# Substitutions in a minibinder against a leucine-rich repeat receptor-like kinase

The surface covered by the binder was a row of short strands and their adjoining loops on a putative leucine-rich repeat receptor-like protein kinase from fabids. It combined small and aliphatic side chains with exposed aromatic rings and scattered polar groups.

Target sequence: MDNWKNMPPSWSGSDPCYEGWEGIKCTNSRVTSIALASMGLTGHLSGDIASLSELNTLILVGCGFNGPIPDDIGYLQELRYLSLNSNGFIGKIPPSIGNLSKLYWLDLADNQLNGPIPVSSGNTPGLDMLHQTKHFHFGKNKLSGHIPPQLFSSEMSLIHV

Starting binder, a helical protein of 85 residues: SLAERLLDRLDRAIDRNAEAQRRLARYFRRLARRFGDDSPFAPPLLIFIARFLAEVLANPNGSVDEDSTEDMREDLEEIVEEFEQ

Backbone model:
């Protein structure tokens, strides 16, 4: 991530798997987990995150991220846990998150997100497509409208508004 | 492990007199030891630890709401039951 500031001190070099980066887990020399909490880290979450095609866990909580959640996050087909909690993310929840068919946990609470919770329409994805997601957290944002009824199923658990 | 590093930071950040917060932190550590780093519960647990650490750091002099702390514990207990099936 080329515009991040106050990165963990261990983040040096160009290969997080061989360079011992804090908060990074790797399997077979591929990044599979990023978990950073309250690191004083600031910047934007770049669409380049989608190049980490083996990523199953992305936890960026209590940092100073701002700007939009990139639409490219929907390319992370292995992603099971997504938590961007307690940052300064703005803009709409990307509809492309609905393409994350393995997603179990989605936490976007405590940001500045606006607009409606996206629901699929025609060829446009939406959060109603997340059939394996059991936990949706959207509270403390600037979202508009109601929670779409399409998100409710016998398999869903909505813990927070 | 990452969970242990976050929990160490949490222990240092919680006010000595914030007993409810310290009880939750001990519960986090107990769960981390019980399930281990390779459990399917490990990522949700990291999310809870990280959320609480962010809240504590935002309120360094002990103004974290006890009702909020108890709500988080209740949510966590529901999720523990989900993974114990």

All structures and outcomes here came from computational prediction, and none was tested experimentally. Each variant was built from, and compared with, the best design so far, called the reference. Substitutions were always in the binder, and the contact partners named belong to the target.

## Aspartate in place of Leu2, asparagine in place of Leu53

Leu2, in helix 1, lay against the target's Gly23 and Ala35, while Leu53, in helix 3, rested on Ser38. The predicted effect of replacing both was negative. The variant could not be placed reliably on the target. Lost nonpolar contact was a plausible cause, though neither substitution could be blamed individually.

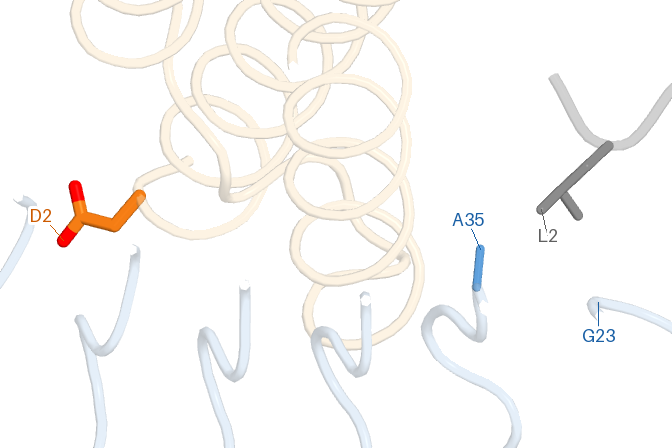
Aspartate in place of Leu2 near Gly23 and Ala35, overlaid on the earlier design's pose, with the old side chain gray, the new one orange and target residues blue. Here and below, any dashes link polar atoms that lie close in one sampled model; the text follows the consensus of the predictions, so the two can differ.

## Glutamine in place of Arg51, valine in place of Leu53

In helix 3, Arg51 leaned on the target's Asn85 and Leu53 on Ser38. This variant scored about level with the reference. Gln51 hydrogen-bonded to Asn85 and Ser86, Val53 only grazed Ser38, and the binder's Arg9 lost its hydrogen bond to the Ala37 backbone. Gains and losses may have cancelled.

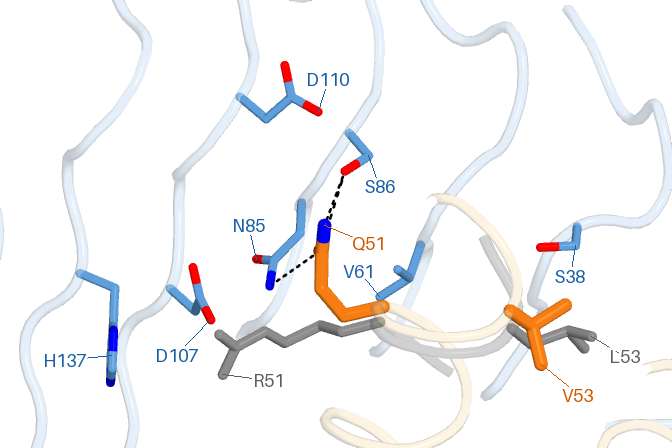
Glutamine in place of Arg51 and valine in place of Leu53, with target residues including Ser38, Asn85 and Ser86.

## Alanine in place of Leu57

Leu57, in helix 3, only brushed the target's Ser38. With alanine there, predicted affinity was essentially unchanged. Ala57 made no lasting contact, and the binder shifted. Helix 1 lost contacts with Ala35 and Ala37, while the binder's Leu46 met Ile59 and its Glu55 formed a salt bridge with Lys140, close to the like-charged Asp110. The leucine appeared dispensable.

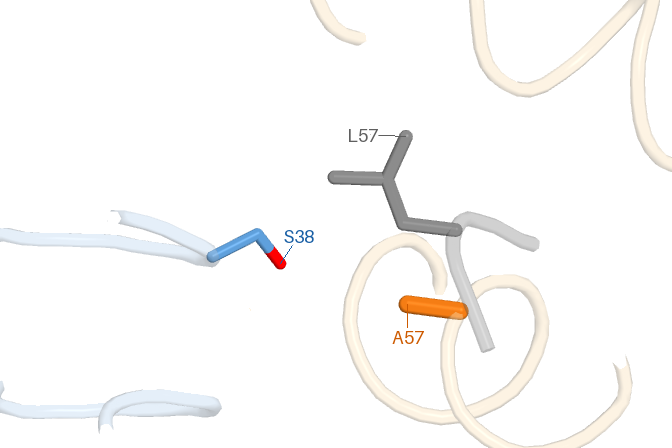
Alanine in place of Leu57, beside the target's Ser38.

## Valine in place of Leu6 and of Leu57

Leu6, in helix 1, covered the target's Ala37, and Leu57 sat at the fringe by Ser38. The pair was expected neither to help nor to hurt. Val6 still reached Ala37, Val57 had no stable partner, and the binder's Leu46 settled against Ile59. In this combination, the shorter side chains seemed adequate.

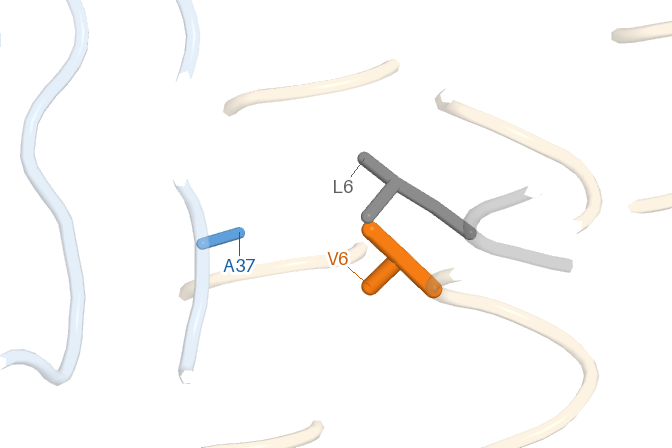
Valine in place of Leu6, beside the target's Ala37.

## Glutamate in place of Leu46

Leu46, in helix 3, made only glancing contact with the target's Ile59. Glutamate was predicted to diminish binding sharply. No dependable binding arrangement emerged. So light a contact could still have been sensitive if the new carboxylate had to shed water beside a nonpolar surface, or disturbed the binder's own packing.

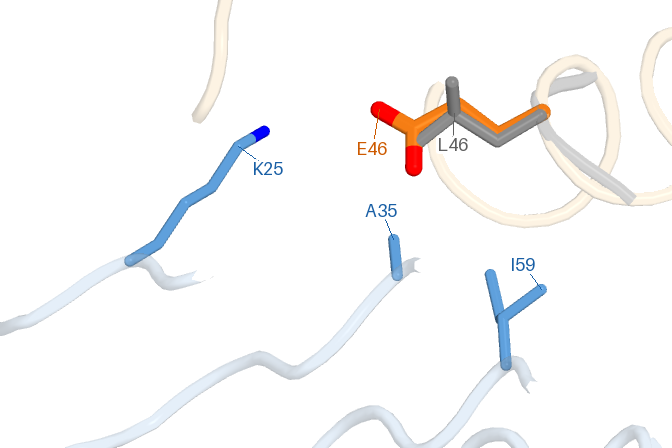
Glutamate in place of Leu46, with the target's Lys25, Ala35 and Ile59.

## Histidine in place of Phe83

Phe83, in helix 4, lay against the ring of the target's Tyr104. The histidine variant scored below the reference, and its position on the target was uncertain. The smaller, more polar ring may have packed less well, either against the target or within the binder.

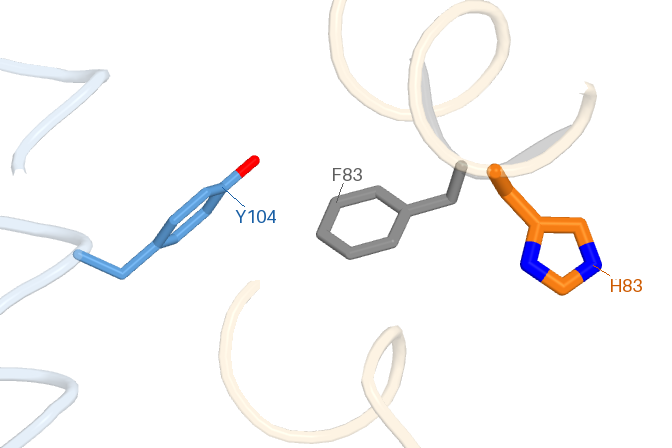
Histidine in place of Phe83, near the target's Tyr104.

## Threonine in place of Ala50, glutamine in place of Leu57

Ala50, in helix 3, sat against the target's Val61, whereas Leu57 scarcely reached Ser38. Together these substitutions were expected to hurt. The prediction gave no trustworthy placement. Because position 57 had tolerated other changes, crowding by the branched threonine was the likelier cause, although glutamine could not be excluded.

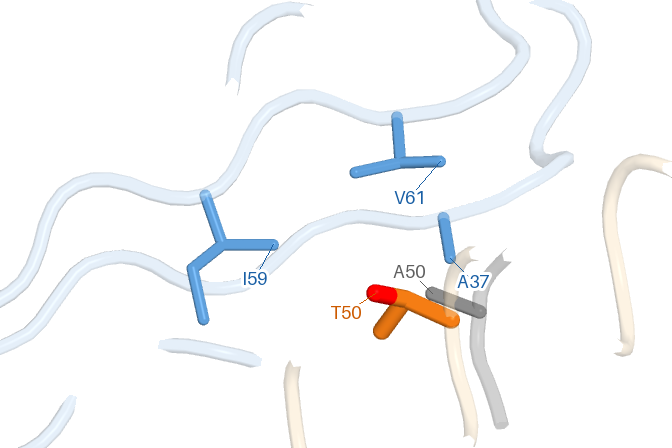
Threonine in place of Ala50, with the target's Ala37, Ile59 and Val61.

## Arginine in place of Leu2, glutamate in place of Asp75

Leu2 touched the target's Gly23 and Ala35, and Asp75, in helix 4, skimmed His160. Predicted affinity rose markedly, and this variant became the reference.

Arg2 lay along Gly23 and Lys25 and hydrogen-bonded to Ser33 and the Gly23 backbone, while Glu75 rested against Leu158. Elsewhere in the binder, Asp38 gained a salt bridge with Lys25, Pro43 met Thr57, and Phe83 lost its packing against Tyr104. Arginine's long stem and hydrogen-bonding tip probably suited this partly polar edge, but the two substitutions were not tested separately.

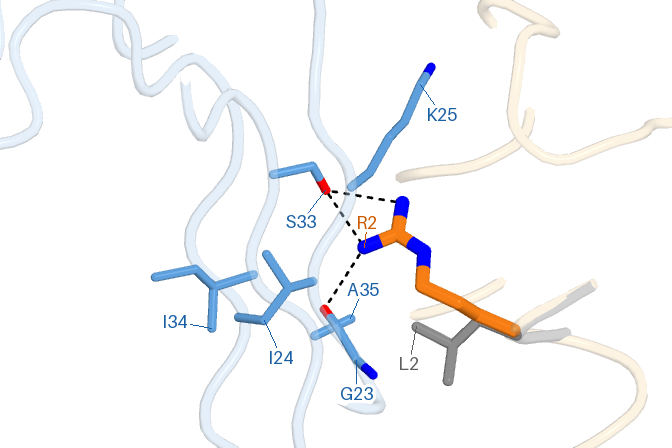
Arginine in place of Leu2, with target residues including Gly23, Lys25 and Ser33.

## Alanine in place of Leu53, glutamate in place of Phe83

Leu53 rested on the target's Ser38, and Phe83 now only grazed Tyr81. The predicted effect was strongly negative. Neither new residue held a contact, and the binder moved: its Arg29 and Arg33 met Ser38, its Phe35 met Ala35, and Arg2 lost its hydrogen bonds. Removing two large hydrophobic side chains may have undermined the helix packing that positioned the interface.

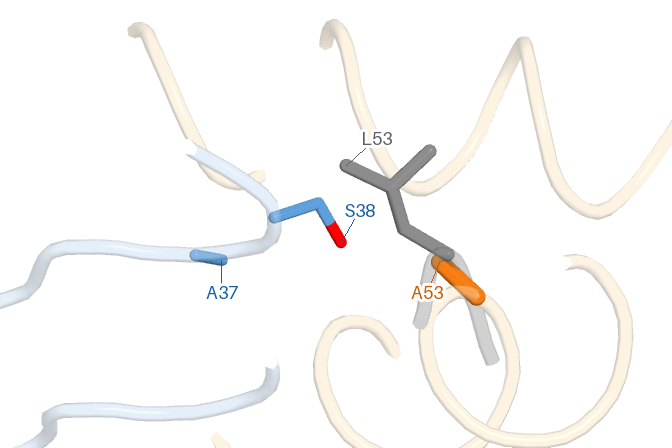
Alanine in place of Leu53, near the target's Ala37 and Ser38.

## Leucine in place of Ile47, glutamate in place of Phe48

In helix 3, Ile47 nestled among the target's Ile59, Ser83 and Trp105, and Phe48 also lay against Trp105. This variant scored far below the reference and could not be placed with confidence. A charge beside the tryptophan's nonpolar face was the more obvious suspect, although leucine's different branching might also have spoiled the fit.

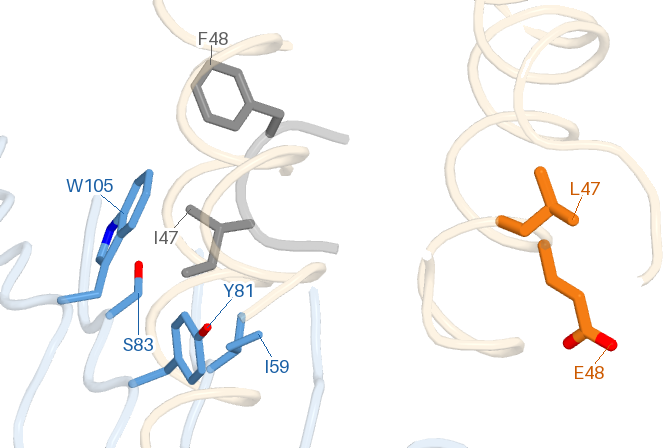
Leucine in place of Ile47 and glutamate in place of Phe48, overlaid on the earlier design's pose, with the target's Ile59, Tyr81, Ser83 and Trp105.

## Glutamate in place of Pro43, glycine in place of Ala50

Pro43, early in helix 3, touched the target's Thr57 and Tyr81, and Ala50 touched Val61. Predicted affinity fell steeply. Glu43 kept the proline's partners and added Ile59, but Gly50 only skimmed Ala37, Ser38 and Val61. The binder's Arg2 lost its hydrogen bonds and lay near the like-charged Lys25. Either a carboxylate beside Ile59 or a helix loosened by glycine could have been responsible.

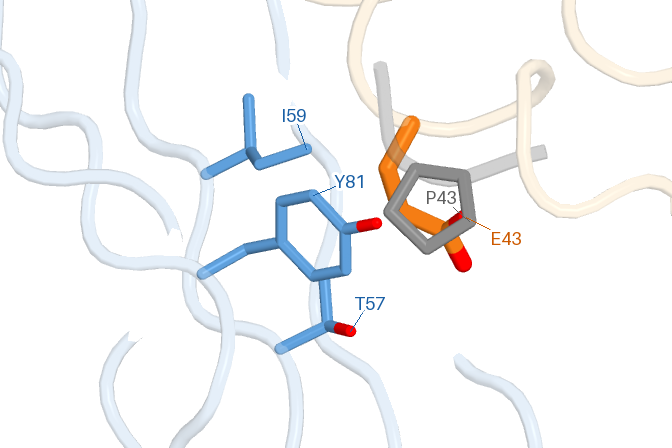
Glutamate in place of Pro43, with the target's Thr57, Ile59 and Tyr81.

## Leucine in place of Phe48

Phe48 lay against the target's Trp105. Leucine left predicted affinity about where it was, so the reference stood. Leu48 kept that contact, while the binder's Ile47 gained Tyr81, Pro43 lost Thr57 and Ile79 lost His135. A hydrophobic side chain apparently sufficed here without an aromatic ring.

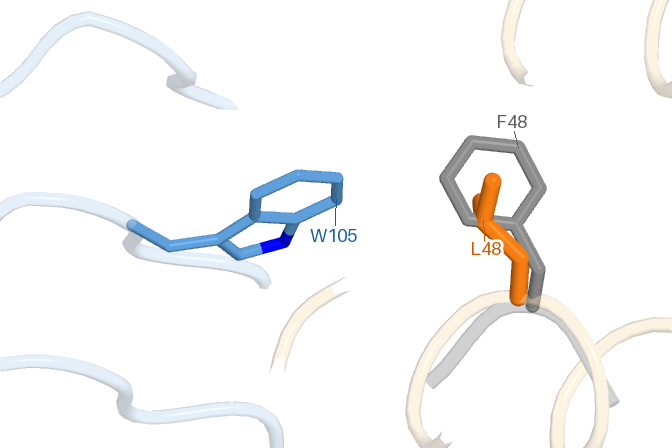
Leucine in place of Phe48, beside the target's Trp105.

## Tyrosine in place of Pro44

Pro44, in helix 3, was tucked against the target's Tyr81 and Trp105. Tyrosine was predicted to diminish binding. It touched the same rings, but the binder's Leu6, Pro43 and Ile47 lost contact with Ala37, Thr57 and Ser83, respectively. The larger side chain may have propped the surfaces apart.

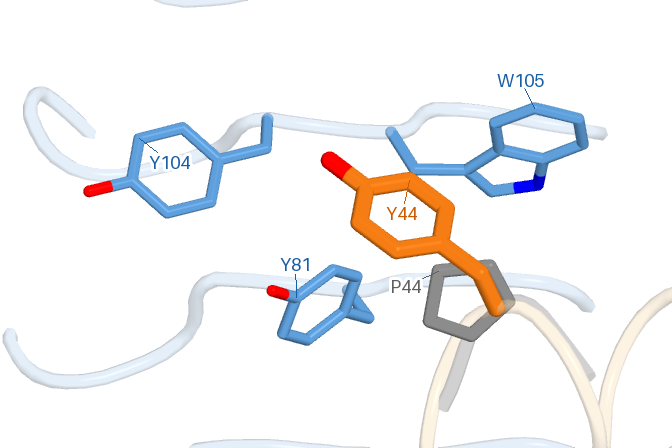
Tyrosine in place of Pro44, with the target's Tyr81, Tyr104 and Trp105.

## Valine in place of Leu6

Leu6 still covered the target's Ala37. Made alone in the current reference, this substitution had a negative predicted effect. Val6 kept the contact and the binder's Ala50 also reached Ala37, so the contacts did not explain the result. The earlier neutral outcome, with Val57 and a different reference, suggested that context mattered.

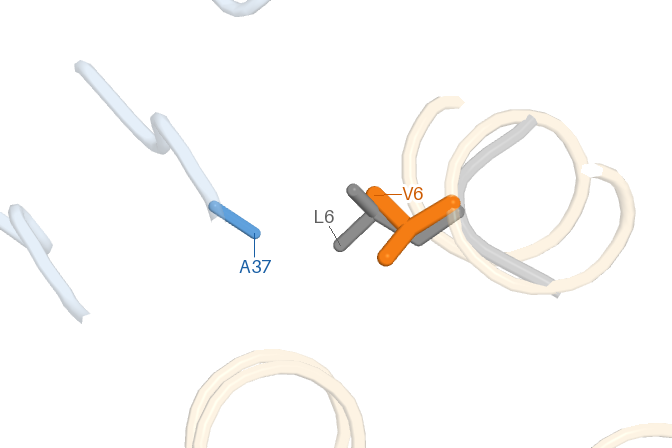
Valine in place of Leu6, next to the target's Ala37.

## Aspartate in place of Arg51, glutamate in place of Ala54

In helix 3, Arg51 lightly touched the target's Val61, Asn85, Asp107 and His137, and Ala54 brushed Ser38, Val61 and Gly62. The pair was expected to hurt considerably. Asp51 hydrogen-bonded to Asn85 but sat close to Asp107, while Glu54 hydrogen-bonded to Ser38 and lay against Gly62 and Ser86. Repulsion from Asp107 may have outweighed the new bonds, consistent with the earlier tolerance of uncharged glutamine at position 51.

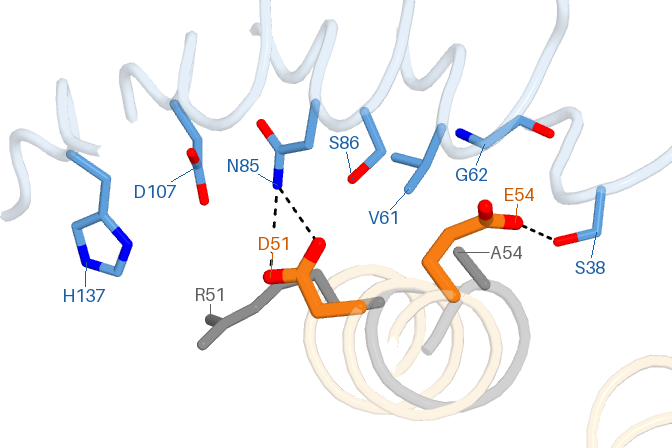
Aspartate in place of Arg51 and glutamate in place of Ala54, with target residues including Ser38, Asn85 and Asp107.

## Tryptophan in place of Asp38, methionine in place of Phe48

Asp38, in a binder loop, formed a salt bridge with the target's Lys25, and Phe48 touched Trp105. The variant scored below the reference. Met48 kept its contact, but Trp38 hardly reached Lys25, which now lay near the binder's Arg2. Losing the acid may have left these positive charges unbalanced, though methionine could also have contributed.

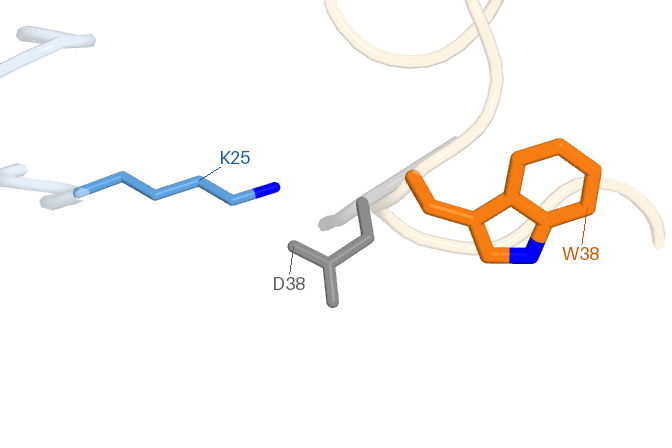
Tryptophan in place of Asp38, near the target's Lys25.

## Alanine in place of Ile79

Ile79, in helix 4, pressed against the target's Trp105 and His135. Alanine was predicted to boost binding, and this variant became the reference. Ala79 had no persistent target contact, but the binder's Arg5, in helix 1, gained a salt bridge with Glu22. Removing bulk may have let the binder settle differently, although the local contacts offered no direct explanation.

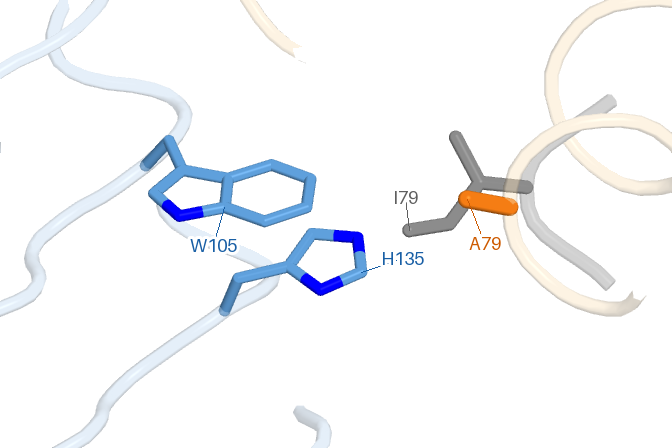
Alanine in place of Ile79, near the target's Trp105 and His135.

## The final design and the target's preferences

The best design carried arginine in place of Leu2, glutamate in place of Asp75 and alanine in place of Ile79. It scored far above the start, with a confidently predicted interface.

Final sequence: SRAERLLDRLDRAIDRNAEAQRRLARYFRRLARRFGDDSPFAPPLLIFIARFLAEVLANPNGSVDEDSTEDMREELEEAVEEFEQ

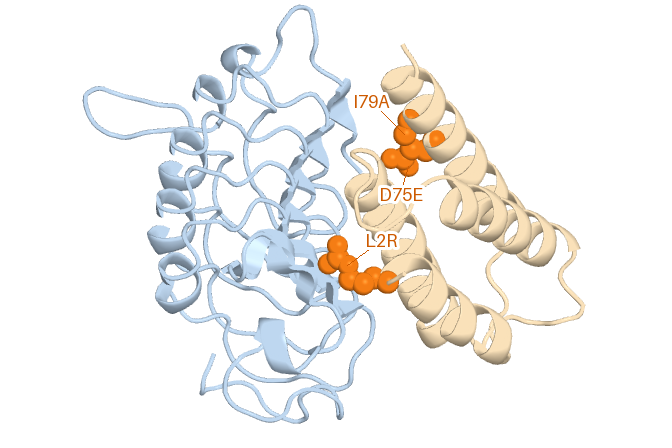
The whole final complex, with the target pale blue, the binder pale orange and side chains differing from the start as orange spheres.

The predictions favored a nonpolar centre on the binder's helix 3. Compact prolines at 43 and 44 met the target's Tyr81, Ile47 lay among Ile59, Ser83 and Trp105, phenylalanine or leucine at 48 covered Trp105, and a small Ala50 faced Val61. They also favored keeping Leu6 over Ala37, hydrophobic residues at 46 and 53, and Phe83, with a small side chain at 79.

Around that centre, the favored design used complementary polar groups. The binder's Arg2 bonded to Gly23 and Ser33, Arg5 to Glu22, Arg9 to the backbone of Ala37 and Ser38, Asp38 to Lys25, and Glu82 to Tyr104 and His135. Glu75 was retained, though its separate contribution was unknown.

The predictions argued against glutamate at 46, tyrosine at 44 and histidine at 83. Less certainly, since the evidence came from paired substitutions, they disfavored acids at 43, 48 and 51, threonine or glycine at 50, and loss of the acid facing the target's Lys25.